# Redesigning a minibinder against a DUF1572 protein

The target was a DUF1572 domain-containing protein from Bacillales.

Target sequence: MILIKKAMLDNMAKIKKQGDGTLAQLSEAQLLWQPDQNSNSIEILVKHLEGNIRSRSTDFLTTDGEKANRVRDDEFRSDYASKEAIIACWEAAWRQFFAQVNNLSDDDFDREVSLKGATLSVTEALVTQIVHYSGHIGQMMYIGKLVMQDDWQTLSIPKVQ

Starting binder sequence: LDFDASGDLTRNELAVLFAIDFYDNYVMGAVENMDSQAVFDVYDDDFRDRYDDLLAAYDAGDLDASQ

The predicted pose of the binder on its target:
Amino acid sequence: MILIKKAMLDNMAKIKKQGDGTLAQLSEAQLLWQPDQNSNSIEILVKHLEGNIRSRSTDFLTTDGEKANRVRDDEFRSDYASKEAIIACWEAAWRQFFAQVNNLSDDDFDREVSLKGATLSVTEALVTQIVHYSGHIGQMMYIGKLVMQDDWQTLSIPKVQ
Amino acid sequence: LDFDASGDLTRNELAVLFAIDFYDNYVMGAVENMDSQAVFDVYDDDFRDRYDDLLAAYDAGDLDASQ
Repeated sequence: MILIKKAMLDNMAKIKKQGDGTLAQLSEAQLLWQPDQNSNSIEILVKHLEGNIRSRSTDFLTTDGEKANRVRDDEFRSDYASKEAIIACWEAAWRQFFAQVNNLSDDDFDREVSLKGATLSVTEALVTQIVHYSGHIGQMMYIGKLVMQDDWQTLSIPKVQ
Repeated sequence: LDFDASGDLTRNELAVLFAIDFYDNYVMGAVENMDSQAVFDVYDDDFRDRYDDLLAAYDAGDLDASQ
């Protein structure tokens, strides 16, 4: 039997740490760099992640995970933010996501919530968030490896046994 | 690591293991290989579709190693 809350918090911390390392390694110019006109910069990915977390976490147990007042298009425009502002946005988003999970009792994980009109368990809704944010952190790491090339420092050292 | 039959997995426990496996294997593998298709195909609504397929297989009793 798995302690679902603890397993989620541990997984969240692990994936956040990869994003932390990506942001730390890159200069401000690299964080703002868009691979092409149709691709998101890391700044934009952080803004989008923050917008998603805020929408899903606000009144999580009582309202739909997709808030009507969310202005999703603004998440995909560069603010030309400083590196400090990008990191502050990242930390605020993750603080809110950790609070979303930490505020749940173990019994809450079997309750049902709504997301885009569909019904799922609290656990399933949180898993969709973790999977979604994992994917975007993968995109951040990809961009970091691309711009840093040989200077990139892998935070998860591959184990060759 | 699979849980054996003496520790039956609930649907919610399977979902949590999916999230762990998704990151540890799919995402990290795609980034390690610099597989741009894999990295960028895991965007927004595609994650939901993969997860929904897993849960449908679980609900049908049809879960296998393909996931």

Every complex described here was modeled, and every binding outcome was predicted from those models rather than measured.

## Asn12 to Asp and Val27 to Asn

Changing the binder's Asn12 to Asp and Val27 to Asn made predicted affinity fall sharply. From the first helix, Asn12 had hydrogen-bonded to the target's Asp110, Ser121 and Phe109 backbone, while Val27 had rested against target Ser134. The new design could not be placed reliably, so repulsion between Asp12 and Asp110 was only a possibility. The starting sequence remained the working design.

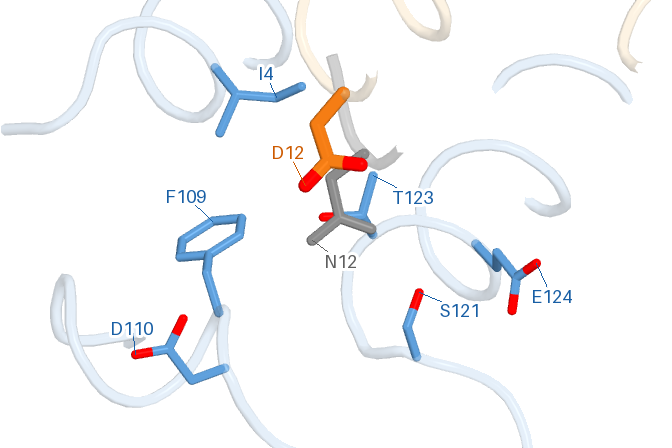
Asn12 to Asp, with the old side chain in gray, the new one in orange, and target residues including Phe109, Asp110 and Ser121 in blue. Here and below, any dashes link polar atoms that lie close in one sampled model; only those that persist from model to model count as bonds in the text.

## Tyr51 to Leu

Tyr51 to Leu, in the binder's second helix, gave a better predicted binder. The tyrosine had lain against the target's Glu124 and Val127, whereas the leucine only grazed Val127 and Thr128. Binder Arg48 gained contact with target Leu120, so the smaller side chain may have let its neighbors settle more comfortably. This became the working design.

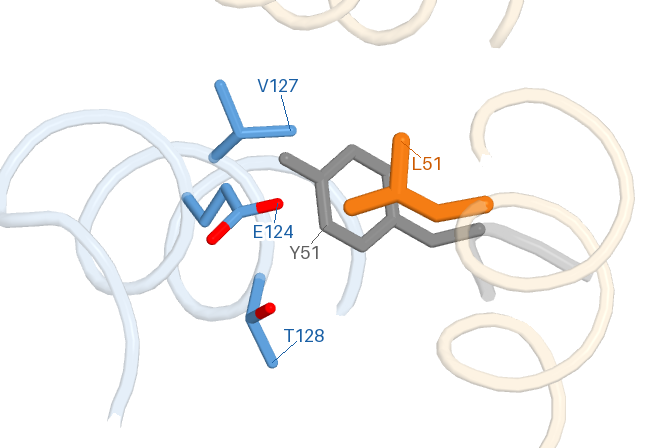
Tyr51 to Leu beside target Glu124, Val127 and Thr128.

## Asp24 to Leu

Asp24 to Leu was expected to hurt badly. The binder's aspartate had formed salt bridges with the target's Lys14 and Lys159. No dependable model of the new complex emerged, but leucine cannot pair with a charge, which made the missing carboxylate the likely cause.

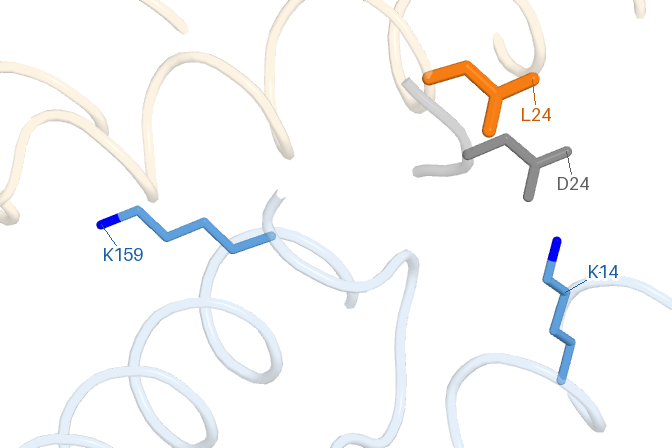
Asp24 to Leu near target Lys14 and Lys159.

## Asn12 to Asp and Asn25 to Asp

Predicted affinity fell with Asn12 to Asp and Asn25 to Asp. Binder residue 12 gave up its hydrogen bonds to target Asp110 and Ser121, bonding instead to Thr123 and touching Ile4. Residue 25 had no lasting contact in either form. The binder also shifted, and its Glu13 and Leu17 came away from target Ile2, which may have added to the cost.

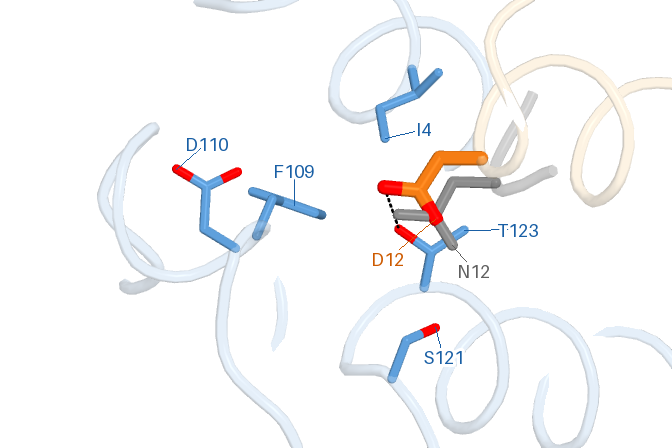
Asn12 to Asp among target Ile4, Asp110, Ser121 and Thr123.

## Asn12 to Met

On its own, Asn12 to Met made a poorer predicted binder. The methionine lay against the target's Met1, Ile4 and Thr123, but the hydrogen bonds to Asp110 and Ser121 disappeared, and binder Glu13 and Leu17 again lost target Ile2. The added nonpolar contact apparently did not repay those losses.

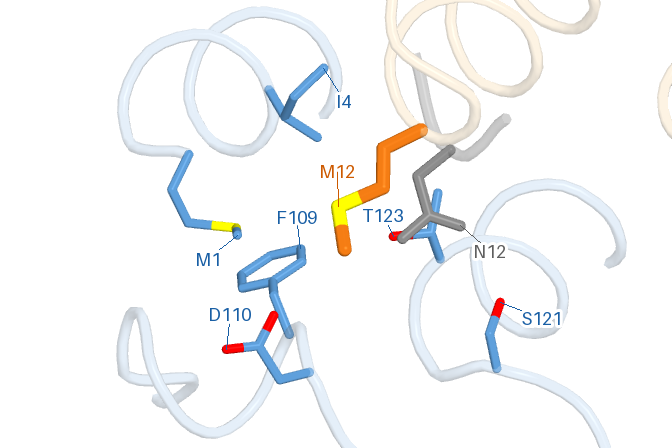
Asn12 to Met with target Met1, Ile4, Asp110, Ser121 and Thr123.

## Ala19 to Leu and Asp44 to Tyr

Combining Ala19 to Leu with Asp44 to Tyr brought a large fall in predicted affinity. Both side chains gained contact: Leu19 reached target Ile130 as well as Val127, and Tyr44 leaned on target Thr128 and His132, where the aspartate had only brushed His132. However, the binder moved, and its Val16, Phe18 and Ile20 lost the target's Met8, Val131 and Asn11, respectively. One or both larger residues may have fitted only by displacing the first helix.

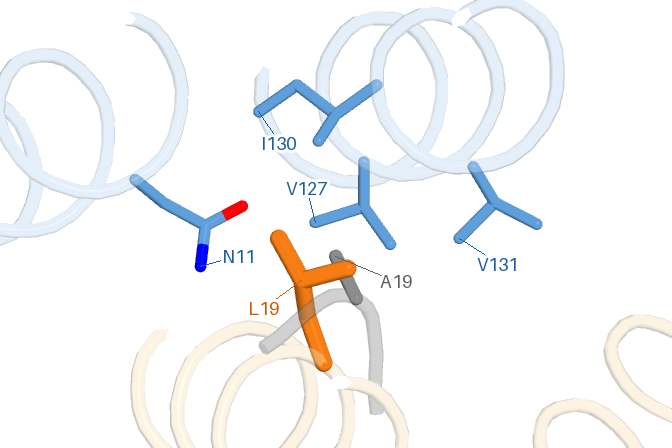
Ala19 to Leu near target Asn11, Val127, Ile130 and Val131.

## Asp24 to Trp and Val27 to Thr

The design with Asp24 to Trp and Val27 to Thr was a much poorer predicted binder. Thr27 kept the valine's contact with target Ser134, but Trp24 found no stable partner to replace the target lysines. The binder shifted, its Phe40 meeting target His132, Gly135 and His136 while its Glu13 left Ile2. The lost salt bridges were again the likely culprit, though the threonine could have contributed.

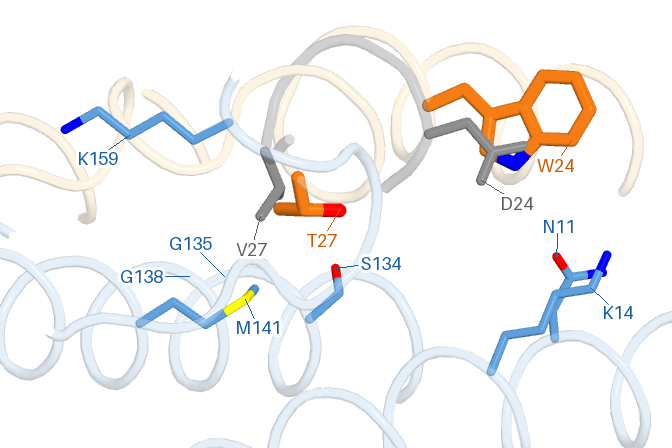
Asp24 to Trp and Val27 to Thr with target Lys14, Ser134 and Lys159.

## Met34 to Gly and Asp44 to Glu

Together, Met34 to Gly and Asp44 to Glu were expected to hurt. Met34, in the loop between the binder's helices, had nestled against the target's Tyr142, Lys145 and Leu146; glycine only skimmed Tyr142 and Lys145. Glu44 gained a hydrogen bond to target His132, but the binder shifted, and the loss in the loop probably outweighed that gain.

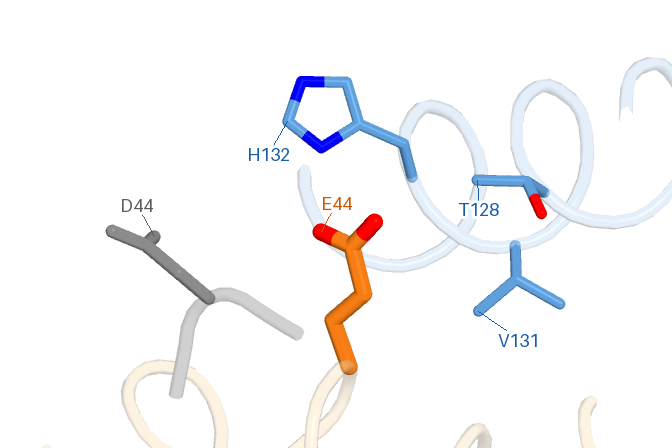
Asp44 to Glu near target Thr128, Val131 and His132, with the old binder superimposed on the new pose.

## Ala19 to Met and Asp44 to Glu

Predicted affinity rose with Ala19 to Met and Asp44 to Glu. Where alanine had touched only target Val127, methionine spread across Val127, Ile130 and Val131, and the longer acid at 44 again hydrogen-bonded to target His132. Binder Phe18 and Phe22 did lose Val131. A flexible, unbranched chain may have suited this hydrophobic patch better than leucine, but neither change was tested alone. Both entered the working design.

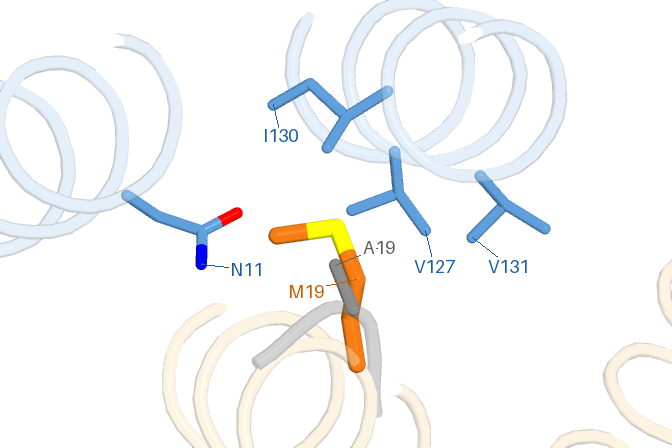
Ala19 to Met beside target Val127, Ile130 and Val131.

## Glu13 to Met and Ile20 to Leu

Glu13 to Met with Ile20 to Leu produced a far poorer predicted binder. Glu13 had lain against the target's Met1 and Ile4, and Ile20 against its Asn11. The new design had no trustworthy placement, so the contacts could not show which change mattered or why.

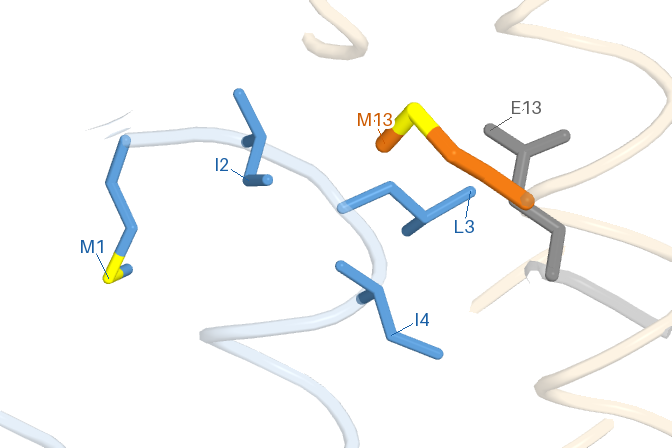
Glu13 to Met near target Met1, Ile2, Leu3 and Ile4.

## Ser6 to Ala and Val27 to Ile

Ser6 to Ala and Val27 to Ile were jointly expected to help. Binder residue 6, in a loop, made no persistent target contact before or after. Val27 had only grazed target Ser134 and Gly138, whereas isoleucine sat against Ser134 and Gly135, and binder Phe22 regained target Val131. Glycine leaves a hollow on a helix surface, so the extra carbon plausibly improved the fit, although its effect was not isolated. Both changes were carried forward.

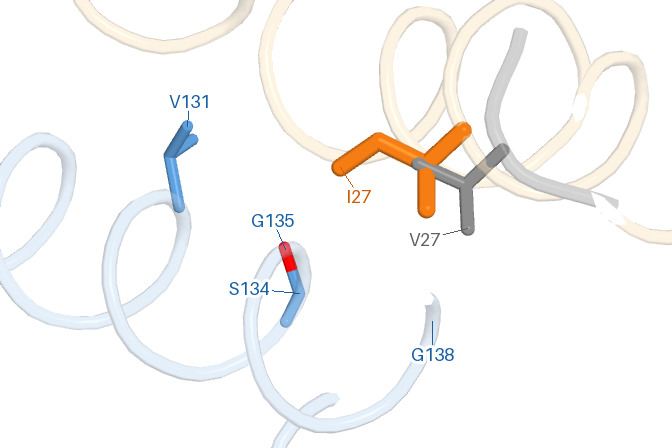
Val27 to Ile facing target Ser134, Gly135 and Gly138.

## Met34 to Asp and Ser36 to Asp

With Met34 to Asp and Ser36 to Asp in the binder's connecting loop, predicted affinity fell. Asp34 formed a salt bridge with target Lys145 but gave up the packing against Tyr142 and Leu146, and Asp36 lost the serine's faint touch on Tyr142. This patch seemed to favor nonpolar cover over an added ion pair.

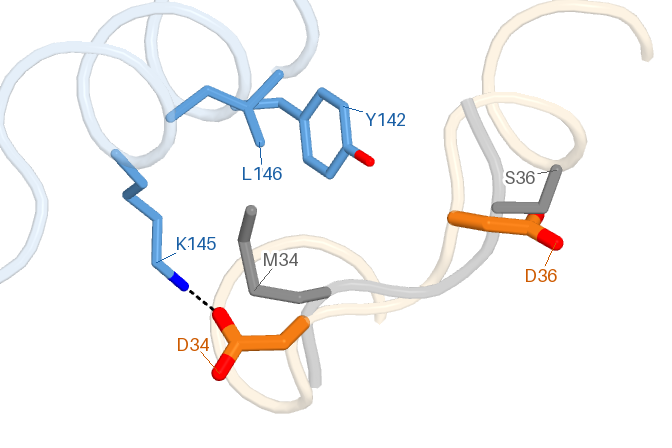
Met34 to Asp and Ser36 to Asp beside target Tyr142, Lys145 and Leu146.

## Asp4 to Ala and Met34 to Gly

Asp4 to Ala combined with Met34 to Gly was expected to hurt greatly. Binder residue 4 held no steady contact either way. Gly34 lost target Leu146 and scarcely reached Tyr142 and Lys145, while farther off, binder Met19 lost target Val131. Suspicion fell mainly on the missing loop side chain.

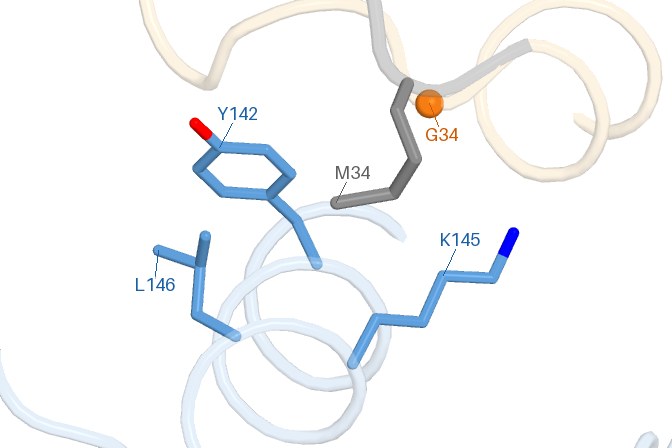
Met34 to Gly near target Tyr142, Lys145 and Leu146.

## Ile20 to Arg and Tyr23 to Ile

Changing Ile20 to Arg and Tyr23 to Ile gave a poorer predicted binder. Residue 20 only brushed target Asn11 in either form. Tyr23 had stretched across the target's Lys14, Ile15, Gln18 and Ser134, hydrogen-bonding to Gln18, while isoleucine reached just Val131 and Ser134. The ring's reach and its hydroxyl were probably what the design missed.

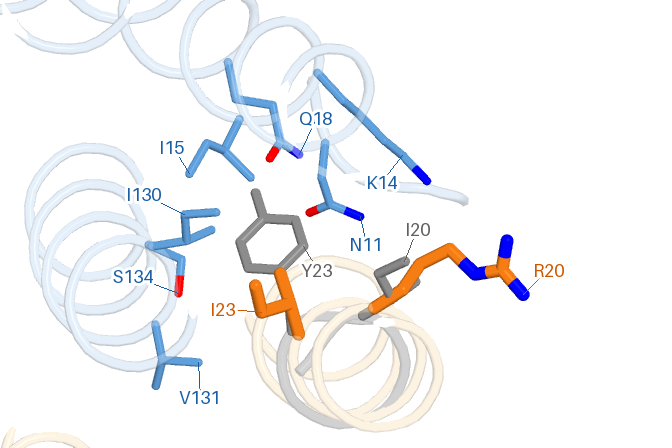
Ile20 to Arg and Tyr23 to Ile with target Asn11, Lys14, Ile15, Gln18 and Ser134.

## Leu51 to Glu

Predicted affinity fell steeply with Leu51 to Glu. The leucine had made only light contact with target Val127, and the new design could not be positioned with confidence, so contacts alone did not explain the drop. A carboxylate near both that valine and the target's acidic Glu124 may have been unfavorable, or the leucine may have supported the binder's own fold.

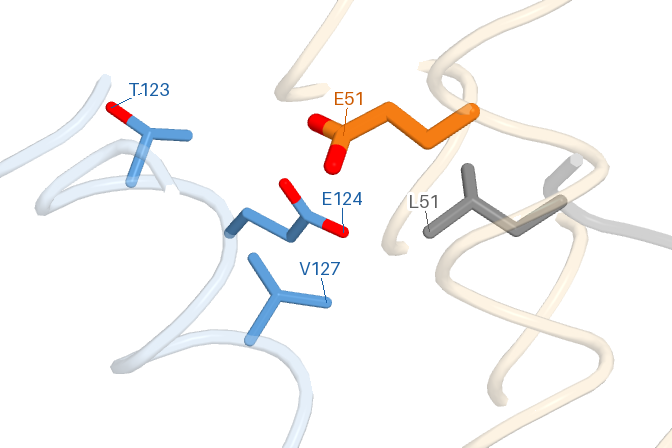
Leu51 to Glu near target Thr123, Glu124 and Val127.

## Met34 to Gly

Met34 to Gly by itself made a much poorer predicted binder. Of the methionine's packing against target Tyr142, Lys145 and Leu146, only a trace at Tyr142 survived, and the backbone of binder Asp35 lost its hydrogen bond to that tyrosine. This isolated the cost of glycine here, which probably came from uncovering the patch and perhaps from loosening the loop.

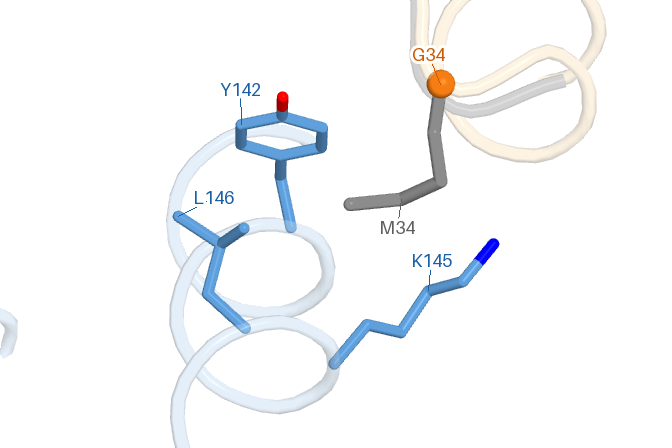
Met34 to Gly alongside target Tyr142, Lys145 and Leu146.

## Asn12 to Asp and Gln37 to Pro

Asn12 to Asp with Gln37 to Pro left predicted affinity about level. Asp12 traded the hydrogen bonds to target Phe109, Asp110 and Ser121 for bonding to Thr123, and binder Arg11 lost its salt bridge to target Glu124. Pro37 kept the glutamine's contact with target Tyr142. The contacts did not explain why these losses were tolerated; the proline or the changes already adopted may have compensated. The working design stayed as it was.

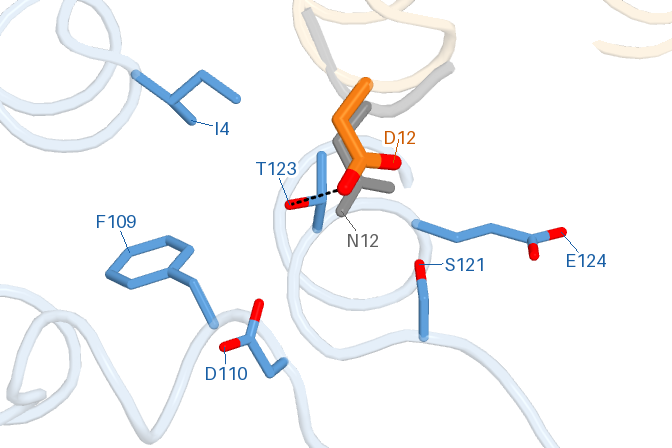
Asn12 to Asp with target Phe109, Asp110, Ser121, Thr123 and Glu124.

## Phe40 to Arg and Leu51 to Arg

Phe40 to Arg and Leu51 to Arg were expected to hurt severely. Phe40 had covered the target's Gly138, Gln139 and Tyr142, and Leu51 had just reached its Val127. No reliable complex resulted. Placing long, charged side chains at these hydrophobic positions of the second helix was the probable trouble, but their effects could not be separated.

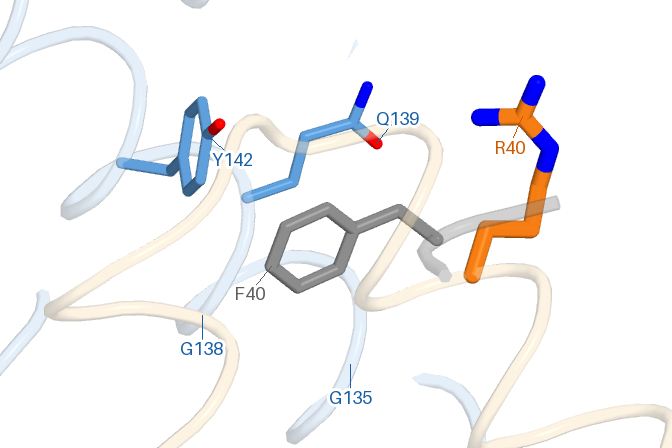
Phe40 to Arg near target Gly135, Gly138, Gln139 and Tyr142, with the variant superimposed on the earlier design's pose.

## The final design and what the target favored

The best design carried Ser6 to Ala, Ala19 to Met, Val27 to Ile, Asp44 to Glu and Tyr51 to Leu, and it was a far better predicted binder than the start.

Final binder sequence: LDFDAAGDLTRNELAVLFMIDFYDNYIMGAVENMDSQAVFDVYEDDFRDRLDDLLAAYDAGDLDASQ

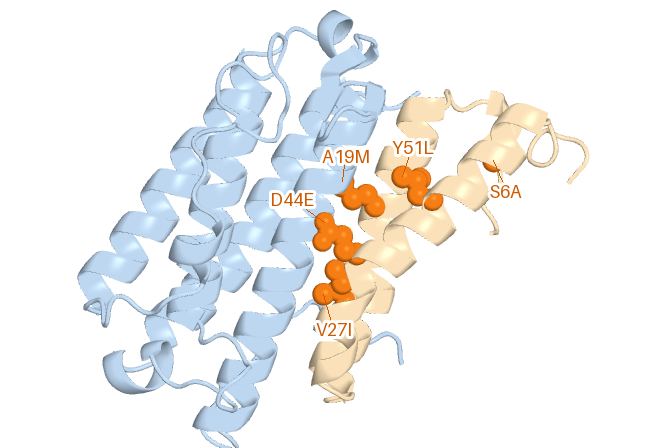
The final complex, with the target in pale blue, the binder in pale orange, and side chains that differ from the start as orange spheres.

The predictions favored nonpolar binder side chains along the target's helical surface from Val127 to Leu146. The firmest evidence was for Met34 against Tyr142, Lys145 and Leu146. Paired changes also supported a flexible methionine at 19 over target Val127, Ile130 and Val131, isoleucine at 27 against Ser134 and Gly135, and an aromatic ring at 40. At 51, leucine was preferred to tyrosine or glutamate.

Around that core, they favored specific polar partners, most clearly the binder's Asp24 opposite target Lys14. More tentatively, they supported Tyr23 reaching target Gln18, Glu44 reaching target His132, and a neutral Asn12 bonding to target Asp110 and Ser121, although aspartate at 12 was tolerated once.

They argued against removing the acid at binder position 24, stripping the side chain from 34, or putting charge at the hydrophobic positions. Extra local contact was no guarantee of higher predicted affinity, especially when the binder's first helix lost its hold near the target's N terminus.